# Designing a nanobody against a Bacillus nucleotidyltransferase domain-containing protein

The target is a nucleotidyltransferase domain-containing protein from the Bacillus cereus group.

Target sequence: MNEKAQKELHTLVKQITNTNQEVVKVILFGSYAYGSPNEDSDFDLCVLVNDTVENVREIRKQIHLSVYEIMETPIDLMVYQVSKFKARASNVVTLEYKIDKEGVVLHGEQ

Starting nanobody, numbered sequentially along the chain: QVQLQESGGGLVQAGGSLRLSCKASGITLTPSVTTWYRQAPGKERELVALIFSGGFATTVDSVKGRFTISRDNVQNTVYLEMNNLKPEDTAVYYCNADVIRTNADYWGQGTQVTVSS

The predicted pose of the binder on its target:
Amino acid sequence: MNEKAQKELHTLVKQITNTNQEVVKVILFGSYAYGSPNEDSDFDLCVLVNDTVENVREIRKQIHLSVYEIMETPIDLMVYQVSKFKARASNVVTLEYKIDKEGVVLHGEQ
Amino acid sequence: QVQLQESGGGLVQAGGSLRLSCKASGITLTPSVTTWYRQAPGKERELVALIFSGGFATTVDSVKGRFTISRDNVQNTVYLEMNNLKPEDTAVYYCNADVIRTNADYWGQGTQVTVSS
């Protein structure tokens, strides 16, 4: 991974976690985590929030707004309560299963 | 009192190996993003390797396959293992720890690495 991408990912993690106190975990997946990224590749992020959060769509909107002006690389953002992510990831045919097994953790303890 | 102390630098011949350590006191490195930088004389400081708080470790392309960053949470230490060293790796190496959610980051004083041909 080149220096620019590493600095952008570091900035992303800081922005997501500092402005959104309900964030528990940030997982990178897709080409930057386990593929061969190119200049058109997005950062694919899965963000897990406390189960006490009722409106994940509002959290996703807040995250997008906080990073939109500072990022050059496009971001694909998925947001889940922890328990809902775990329920979906228990099914081996889901994207969430693949994220859980193959994604790389940028923030949070396992 | 927070301190980061780099060690493990020195003089080595080209093709040799060194292992740098960044030991923290006063903070725990586990929740931080820890970065190794280097600065050669007359050049700007550049990022070399980074390990995220979640454990994901990565290096820049110029040292890929030669350098490895790792973290030992029990020892509260981040390492930079450097193999197949080249004269262009000569620099002062700095450790930075960015403690997420505290808006605080810390720098060590640096350790000199000199690679002779």

All structures and outcomes here are computed predictions, not experimental measurements.

## CDR2 and the target's helix and strand

Trial 1 makes the edit Phe52Tyr in the binder's CDR2 loop, where the phenylalanine rests against target Leu9, His10 and Val13 on a helix and Leu106 on a strand. I'd call Phe52Tyr a loser for predicted binding, by a wide margin. The variant cannot be placed reliably on the target. Tyrosine adds only a hydroxyl, so this largely nonpolar site probably has no room or hydrogen-bond partner for it.

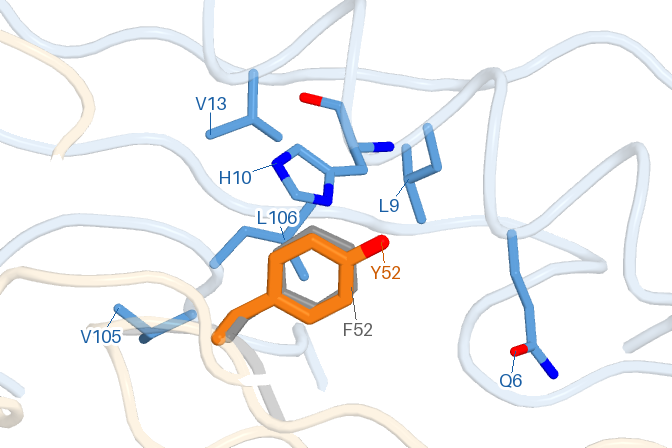
Phe52Tyr, with the old side chain in gray, the new one in orange and target residues, including Leu9, His10, Val13 and Leu106, in blue. Only one of the repeated predictions is pictured each time, with dashes for its possible hydrogen bonds; the discussion ignores those that don't recur across predictions.

Trial 2 combines Phe52His, at the same site, with Thr58Pro, which replaces a CDR2 residue touching target Gln6. With these edits, the binder likely ranks far below the best design so far. No dependable complex emerges. Histidine is more polar than phenylalanine and proline restricts the backbone, so either could be responsible.

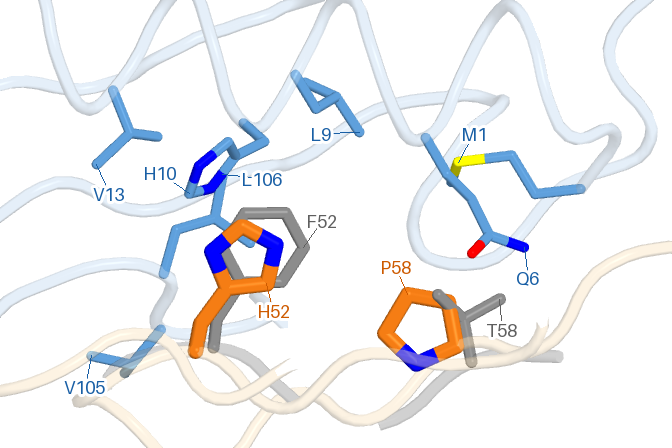
Phe52His and Thr58Pro, with target Gln6, Leu9, His10, Val13 and Leu106.

Trial 3 tests Phe56Arg, changing a CDR2 ring that lies against target Met1, Val104 and Leu106. The verdict on Phe56Arg is greatly reduced predicted binding. The binder's position becomes uncertain, plausibly because a flexible, charged side chain is a poor cover for this hydrophobic patch.

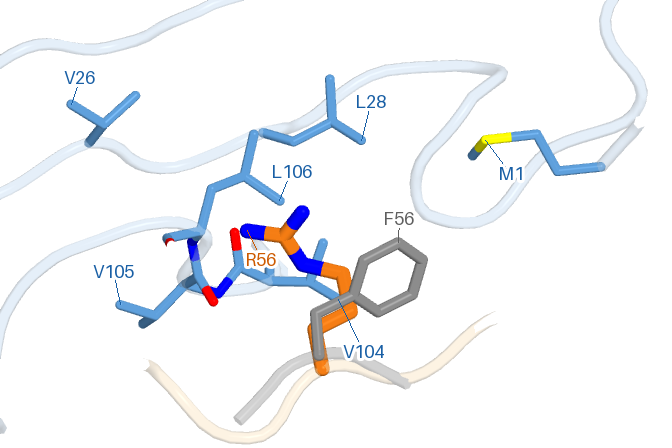
Phe56Arg laid onto the earlier design's pose, with target Met1, Val104 and Leu106.

Trial 4 makes Gly54Ser in CDR2. The glycine's backbone hydrogen-bonds to the backbone of target Leu106 and to target Gln110. I'd call this edit a loser for predicted binding. The serine side chain bonds to the backbones of target Val105 and Leu106 and touches His107, but the glycine's bonds are gone.

Nearby, binder Ser53 loses its bond to target Leu106 and binder Phe56 leaves target Met1. In CDR3, Arg101 trades a bond to target Asn20 for one to Gln21, and binder Thr102 gains one to target Asn18. Even a small side chain seems to shift the loop, and the new contacts apparently do not repay the lost backbone pairing.

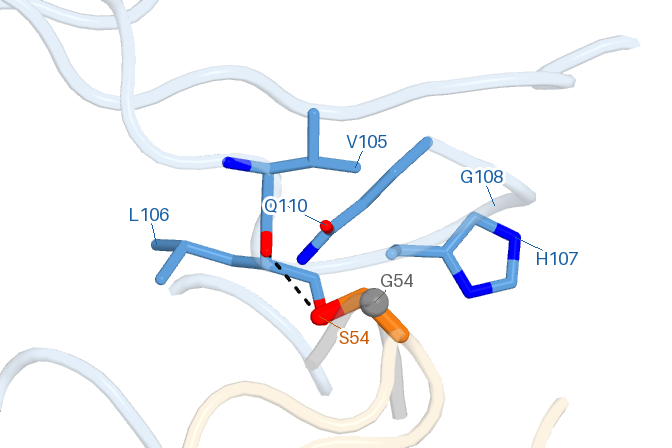
Gly54Ser, with target Val105, Leu106, His107 and Gln110.

## CDR3 at the end of the target helix

Trial 5 makes Arg101Pro in CDR3. The arginine side chain hydrogen-bonds to the backbones of target Thr17, Asn20, Gln21 and Val23, while its own backbone bonds to target Asn18. With Arg101Pro, the binder is expected to fall far below the best design so far. It finds no well-defined position. The end of a helix exposes carbonyl oxygens that suit arginine's hydrogen-bond donors, and proline presumably fails because it has no donor to offer.

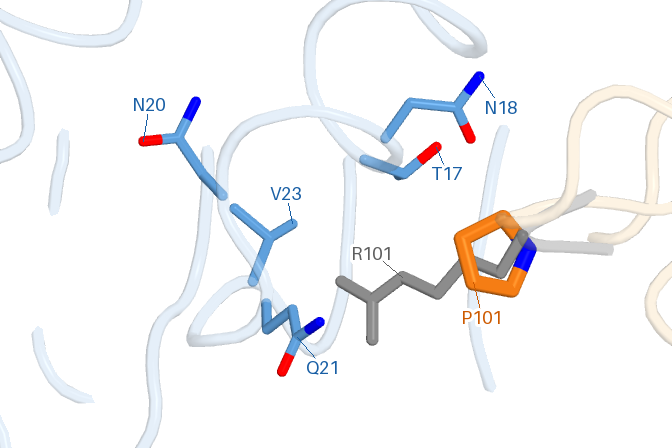
Arg101Pro, with target Thr17, Asn18, Asn20, Gln21 and Val23.

## Around the target strand

Trial 6 tests Gly54Phe, replacing the CDR2 glycine whose backbone bonds to target Leu106 and Gln110. The computed verdict is greatly reduced binding. There is no trustworthy complex to inspect, but a ring probably cannot fit where the backbones approach so closely.

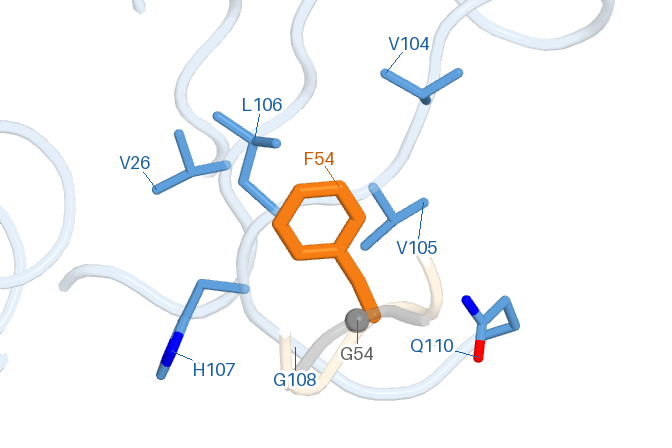
Gly54Phe laid onto the earlier design's pose, with target Val105, Leu106, His107 and Gln110.

Trial 7 pairs Gly54Leu, at that same glycine, with Leu50Gly, which removes a CDR2 side chain touching target His10. I'd call the pair a heavy loser for predicted binding. The binding arrangement is unresolved. Crowding at binder position 54 would fit the earlier trials, although a gap at position 50 may also contribute.

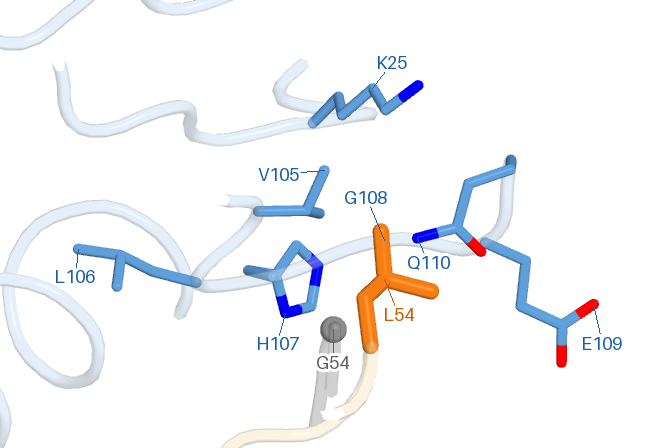
Gly54Leu laid onto the earlier design's pose, with target Val105, Leu106, His107 and Gln110.

Trial 8 makes Ile100Glu in CDR3, where the isoleucine leans on target Lys14. With Ile100Glu, the binder likely ranks far above the best design so far, and the edit is carried forward. One might expect a salt bridge to the lysine, but the modelled glutamate instead touches and hydrogen-bonds to target His107. Binder Phe56 also gains a backbone-to-backbone bond with target Val105, and binder Arg101 gains a bond to target Gln21. A polar link to the strand may help seat both loops.

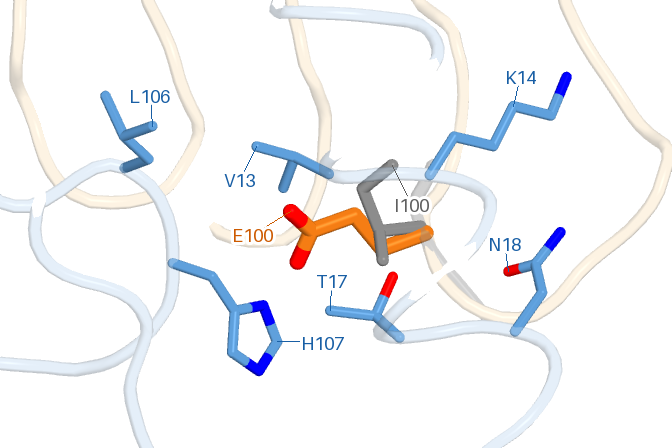
Ile100Glu, with target Lys14, Thr17 and His107.

Trial 9 adds Gly55Gln to the design carrying Glu100. This CDR2 glycine only grazes target Val105. The verdict on Gly55Gln is much weaker predicted binding. The variant has no reliable placement, and so faint an original contact does not explain the loss. Perhaps the turn needs backbone angles that glycine adopts most easily.

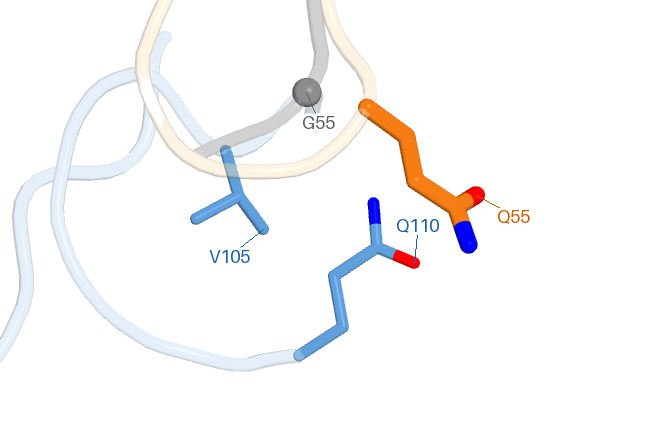
Gly55Gln laid onto the earlier design's pose, with target Val105 and Gln110.

## CDR3 and CDR1 along the target helix

Trial 10 tests Arg101Gln. In the best design so far, this arginine touches target Thr17 and Gln21, bonds to Gln21 and to the backbones of Gln21 and Val23, and holds Asn18 through its own backbone. I'd call Arg101Gln a loser by a large predicted margin. Glutamine keeps the bond to target Asn18 and bonds to the backbone of Thr17, but loses Gln21 and Val23. It seems too short to reach the loop beyond the helix, and it lacks arginine's charge.

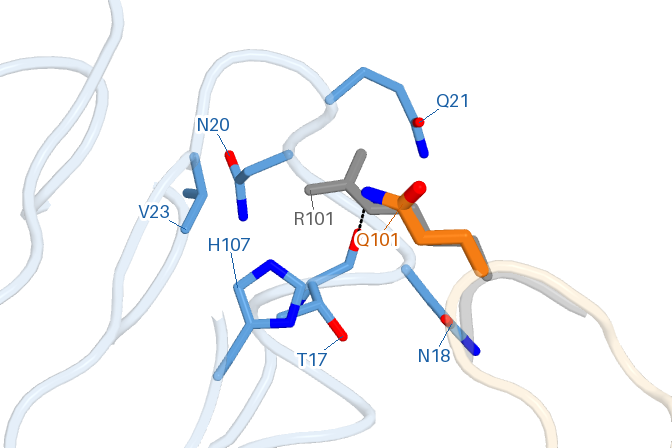
Arg101Gln, with target Thr17, Asn18, Gln21 and Val23.

Trial 11 makes Val33Asp in CDR1, where the valine sits against target His10. With Val33Asp, the binder likely ranks far below the best design so far. How it would dock is unclear. Burying a carboxylate costs favorable contacts with water, and binder Asp98 already engages this histidine, so another negative charge is probably unwelcome.

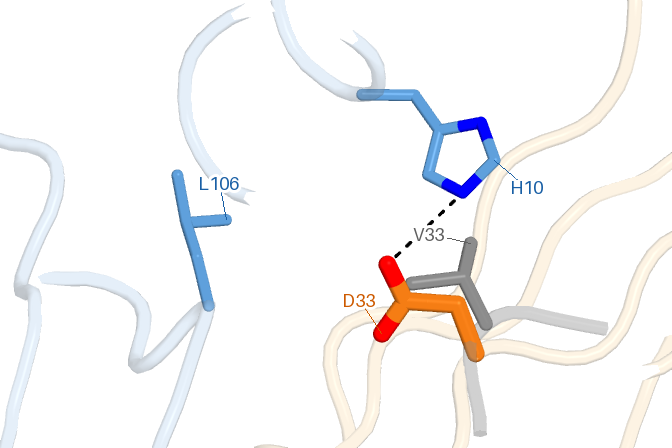
Val33Asp, with target His10 and Leu106.

Trial 12 tests Arg101His, replacing the CDR3 side chain that reaches target Thr17, Gln21 and Val23. The verdict is sharply reduced predicted binding. Histidine contacts target Thr17 and keeps the backbone bond to Asn18 but, like glutamine, misses Gln21 and Val23. Hydrogen-bonding ability alone appears insufficient without arginine's length and charged tip.

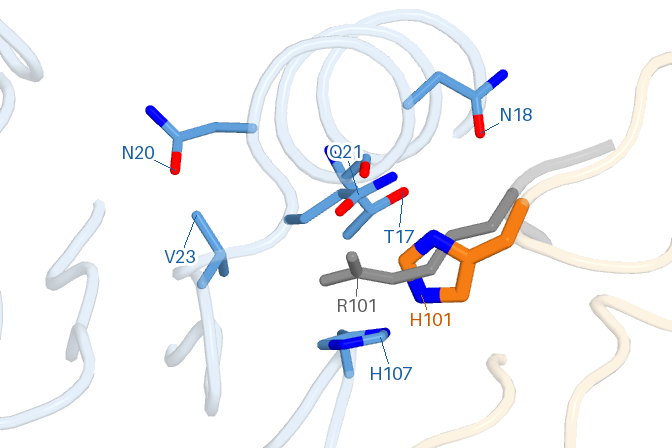
Arg101His, with target Thr17, Asn18, Gln21 and Val23.

Trial 13 combines Pro31Arg and Val33Ile in CDR1. The proline has no persistent contact with the target, while the valine touches target His10. I'd call the pair a winner for predicted binding, and both edits are carried forward with Glu100.

Binder Arg31 makes no lasting contact either, whereas Ile33 reaches target Val13 and Lys14 as well as His10. The backbones of binder Val99 and Thr102 also gain hydrogen bonds to target Lys14. Fuller nonpolar packing against the helix is a plausible explanation, but neither edit is tested alone, so neither can take the credit.

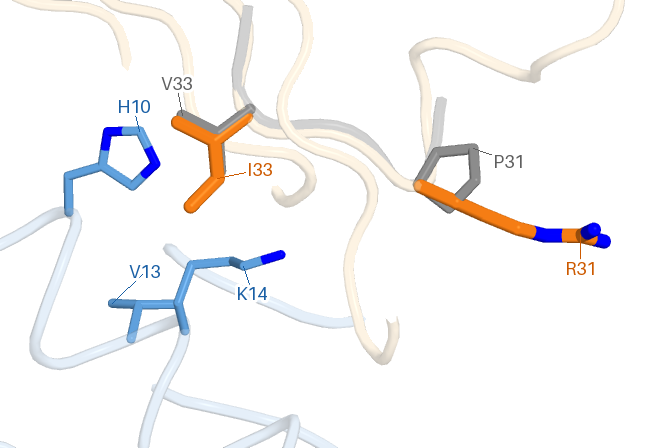
Val33Ile and Pro31Arg, with target His10, Val13 and Lys14.

Trial 14 makes Ala104Leu in the binder's CDR3, at a residue with no consistent target contact. With Ala104Leu, the binder likely ranks alongside the best design so far, and the edit is not kept. The leucine also finds no steady partner, so its extra bulk probably lies outside the interface.

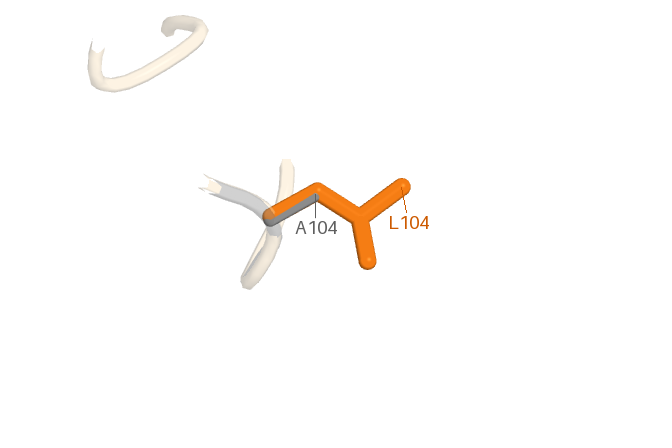
Ala104Leu, with no target residue close enough to be drawn.

## Where the target helix meets the strand

Trial 15 combines Phe52Ala with Gly54Leu. The phenylalanine contacts target Leu9, His10, Val13 and Leu106, and the glycine pairs with the backbone of Leu106. The verdict on these edits is greatly reduced predicted binding. No convincing complex forms in the prediction. Alanine may leave a cavity while leucine crowds the strand, but their effects cannot be separated here.

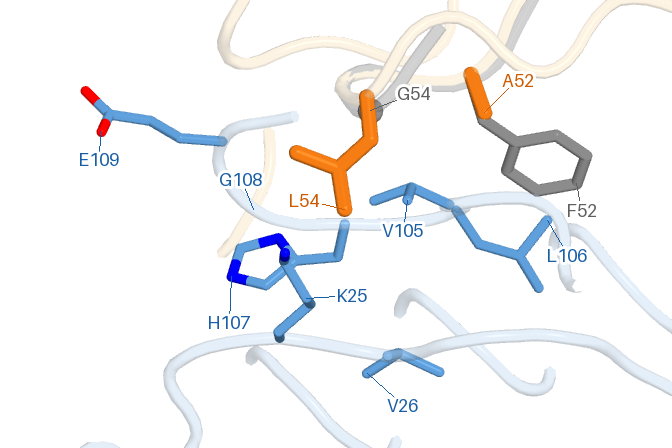
Phe52Ala and Gly54Leu laid onto the earlier design's pose, with target Val105, Leu106 and His107.

Trial 16 pairs Phe52Ser, replacing that same ring, with Glu100Tyr, replacing the glutamate bonded to target His107. I'd call this combination a heavy loser for predicted binding. Its contacts cannot be assigned with confidence. Lost hydrophobic packing, a lost polar link or the tyrosine's bulk could each contribute.

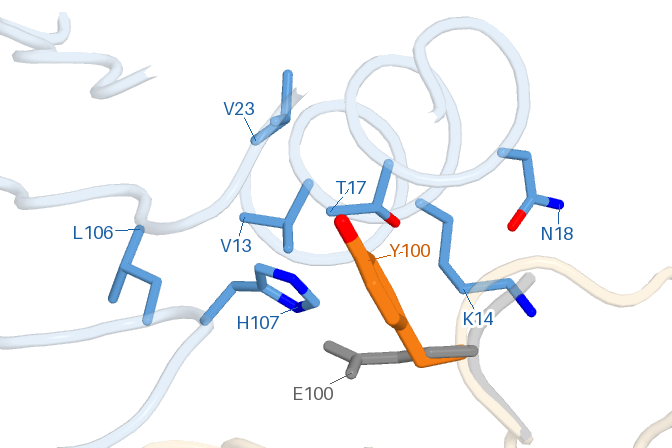
Glu100Tyr laid onto the earlier design's pose, with target Lys14, Thr17 and His107.

## What this target wants from a binder

The best design overall comes from trial 13 and carries Pro31Arg, Val33Ile and Ile100Glu. It is predicted to bind far better than the starting nanobody, and its interface is modelled with confidence.

Final sequence: QVQLQESGGGLVQAGGSLRLSCKASGITLTRSITTWYRQAPGKERELVALIFSGGFATTVDSVKGRFTISRDNVQNTVYLEMNNLKPEDTAVYYCNADVERTNADYWGQGTQVTVSS

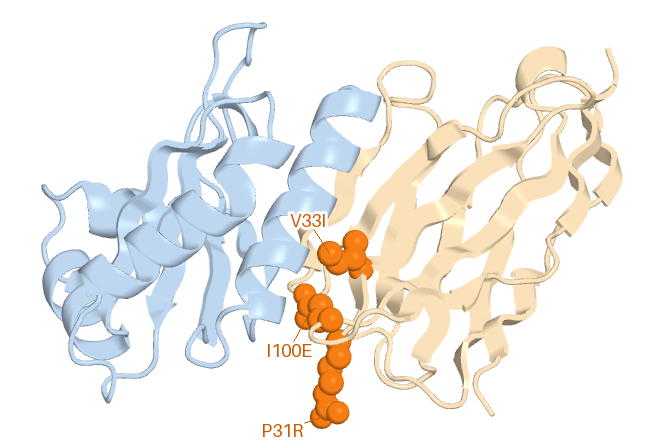
The whole final complex, with the target in pale blue, the binder in pale orange and the side chains that differ from the start as orange spheres.

In CDR2, the predictions favor hydrophobic rings on either side of a compact turn. Binder Phe52 bridges target Leu9, His10, Val13 and Leu106, while binder Phe56 covers target Met1, Val104 and Leu106. Glycines at binder positions 54 and 55 probably let the loop pair its backbone with the target strand.

In CDR3, they favor charged side chains with specific partners: Glu100 for target His107, and Arg101 for the backbone at the end of the target helix and in the loop beyond. Binder Asp98, never varied, bonds to target His10 and forms a salt bridge with target Lys14. In CDR1, they favor a branched nonpolar residue at position 33, with isoleucine supported only in combination with Arg31.

The predictions argue against polar or small replacements for binder Phe52, arginine at 56, added side chains at 54 or 55, a negative charge at 33 and shorter residues at 101. Extra bulk away from the interface, as at binder position 104, brings no predicted gain.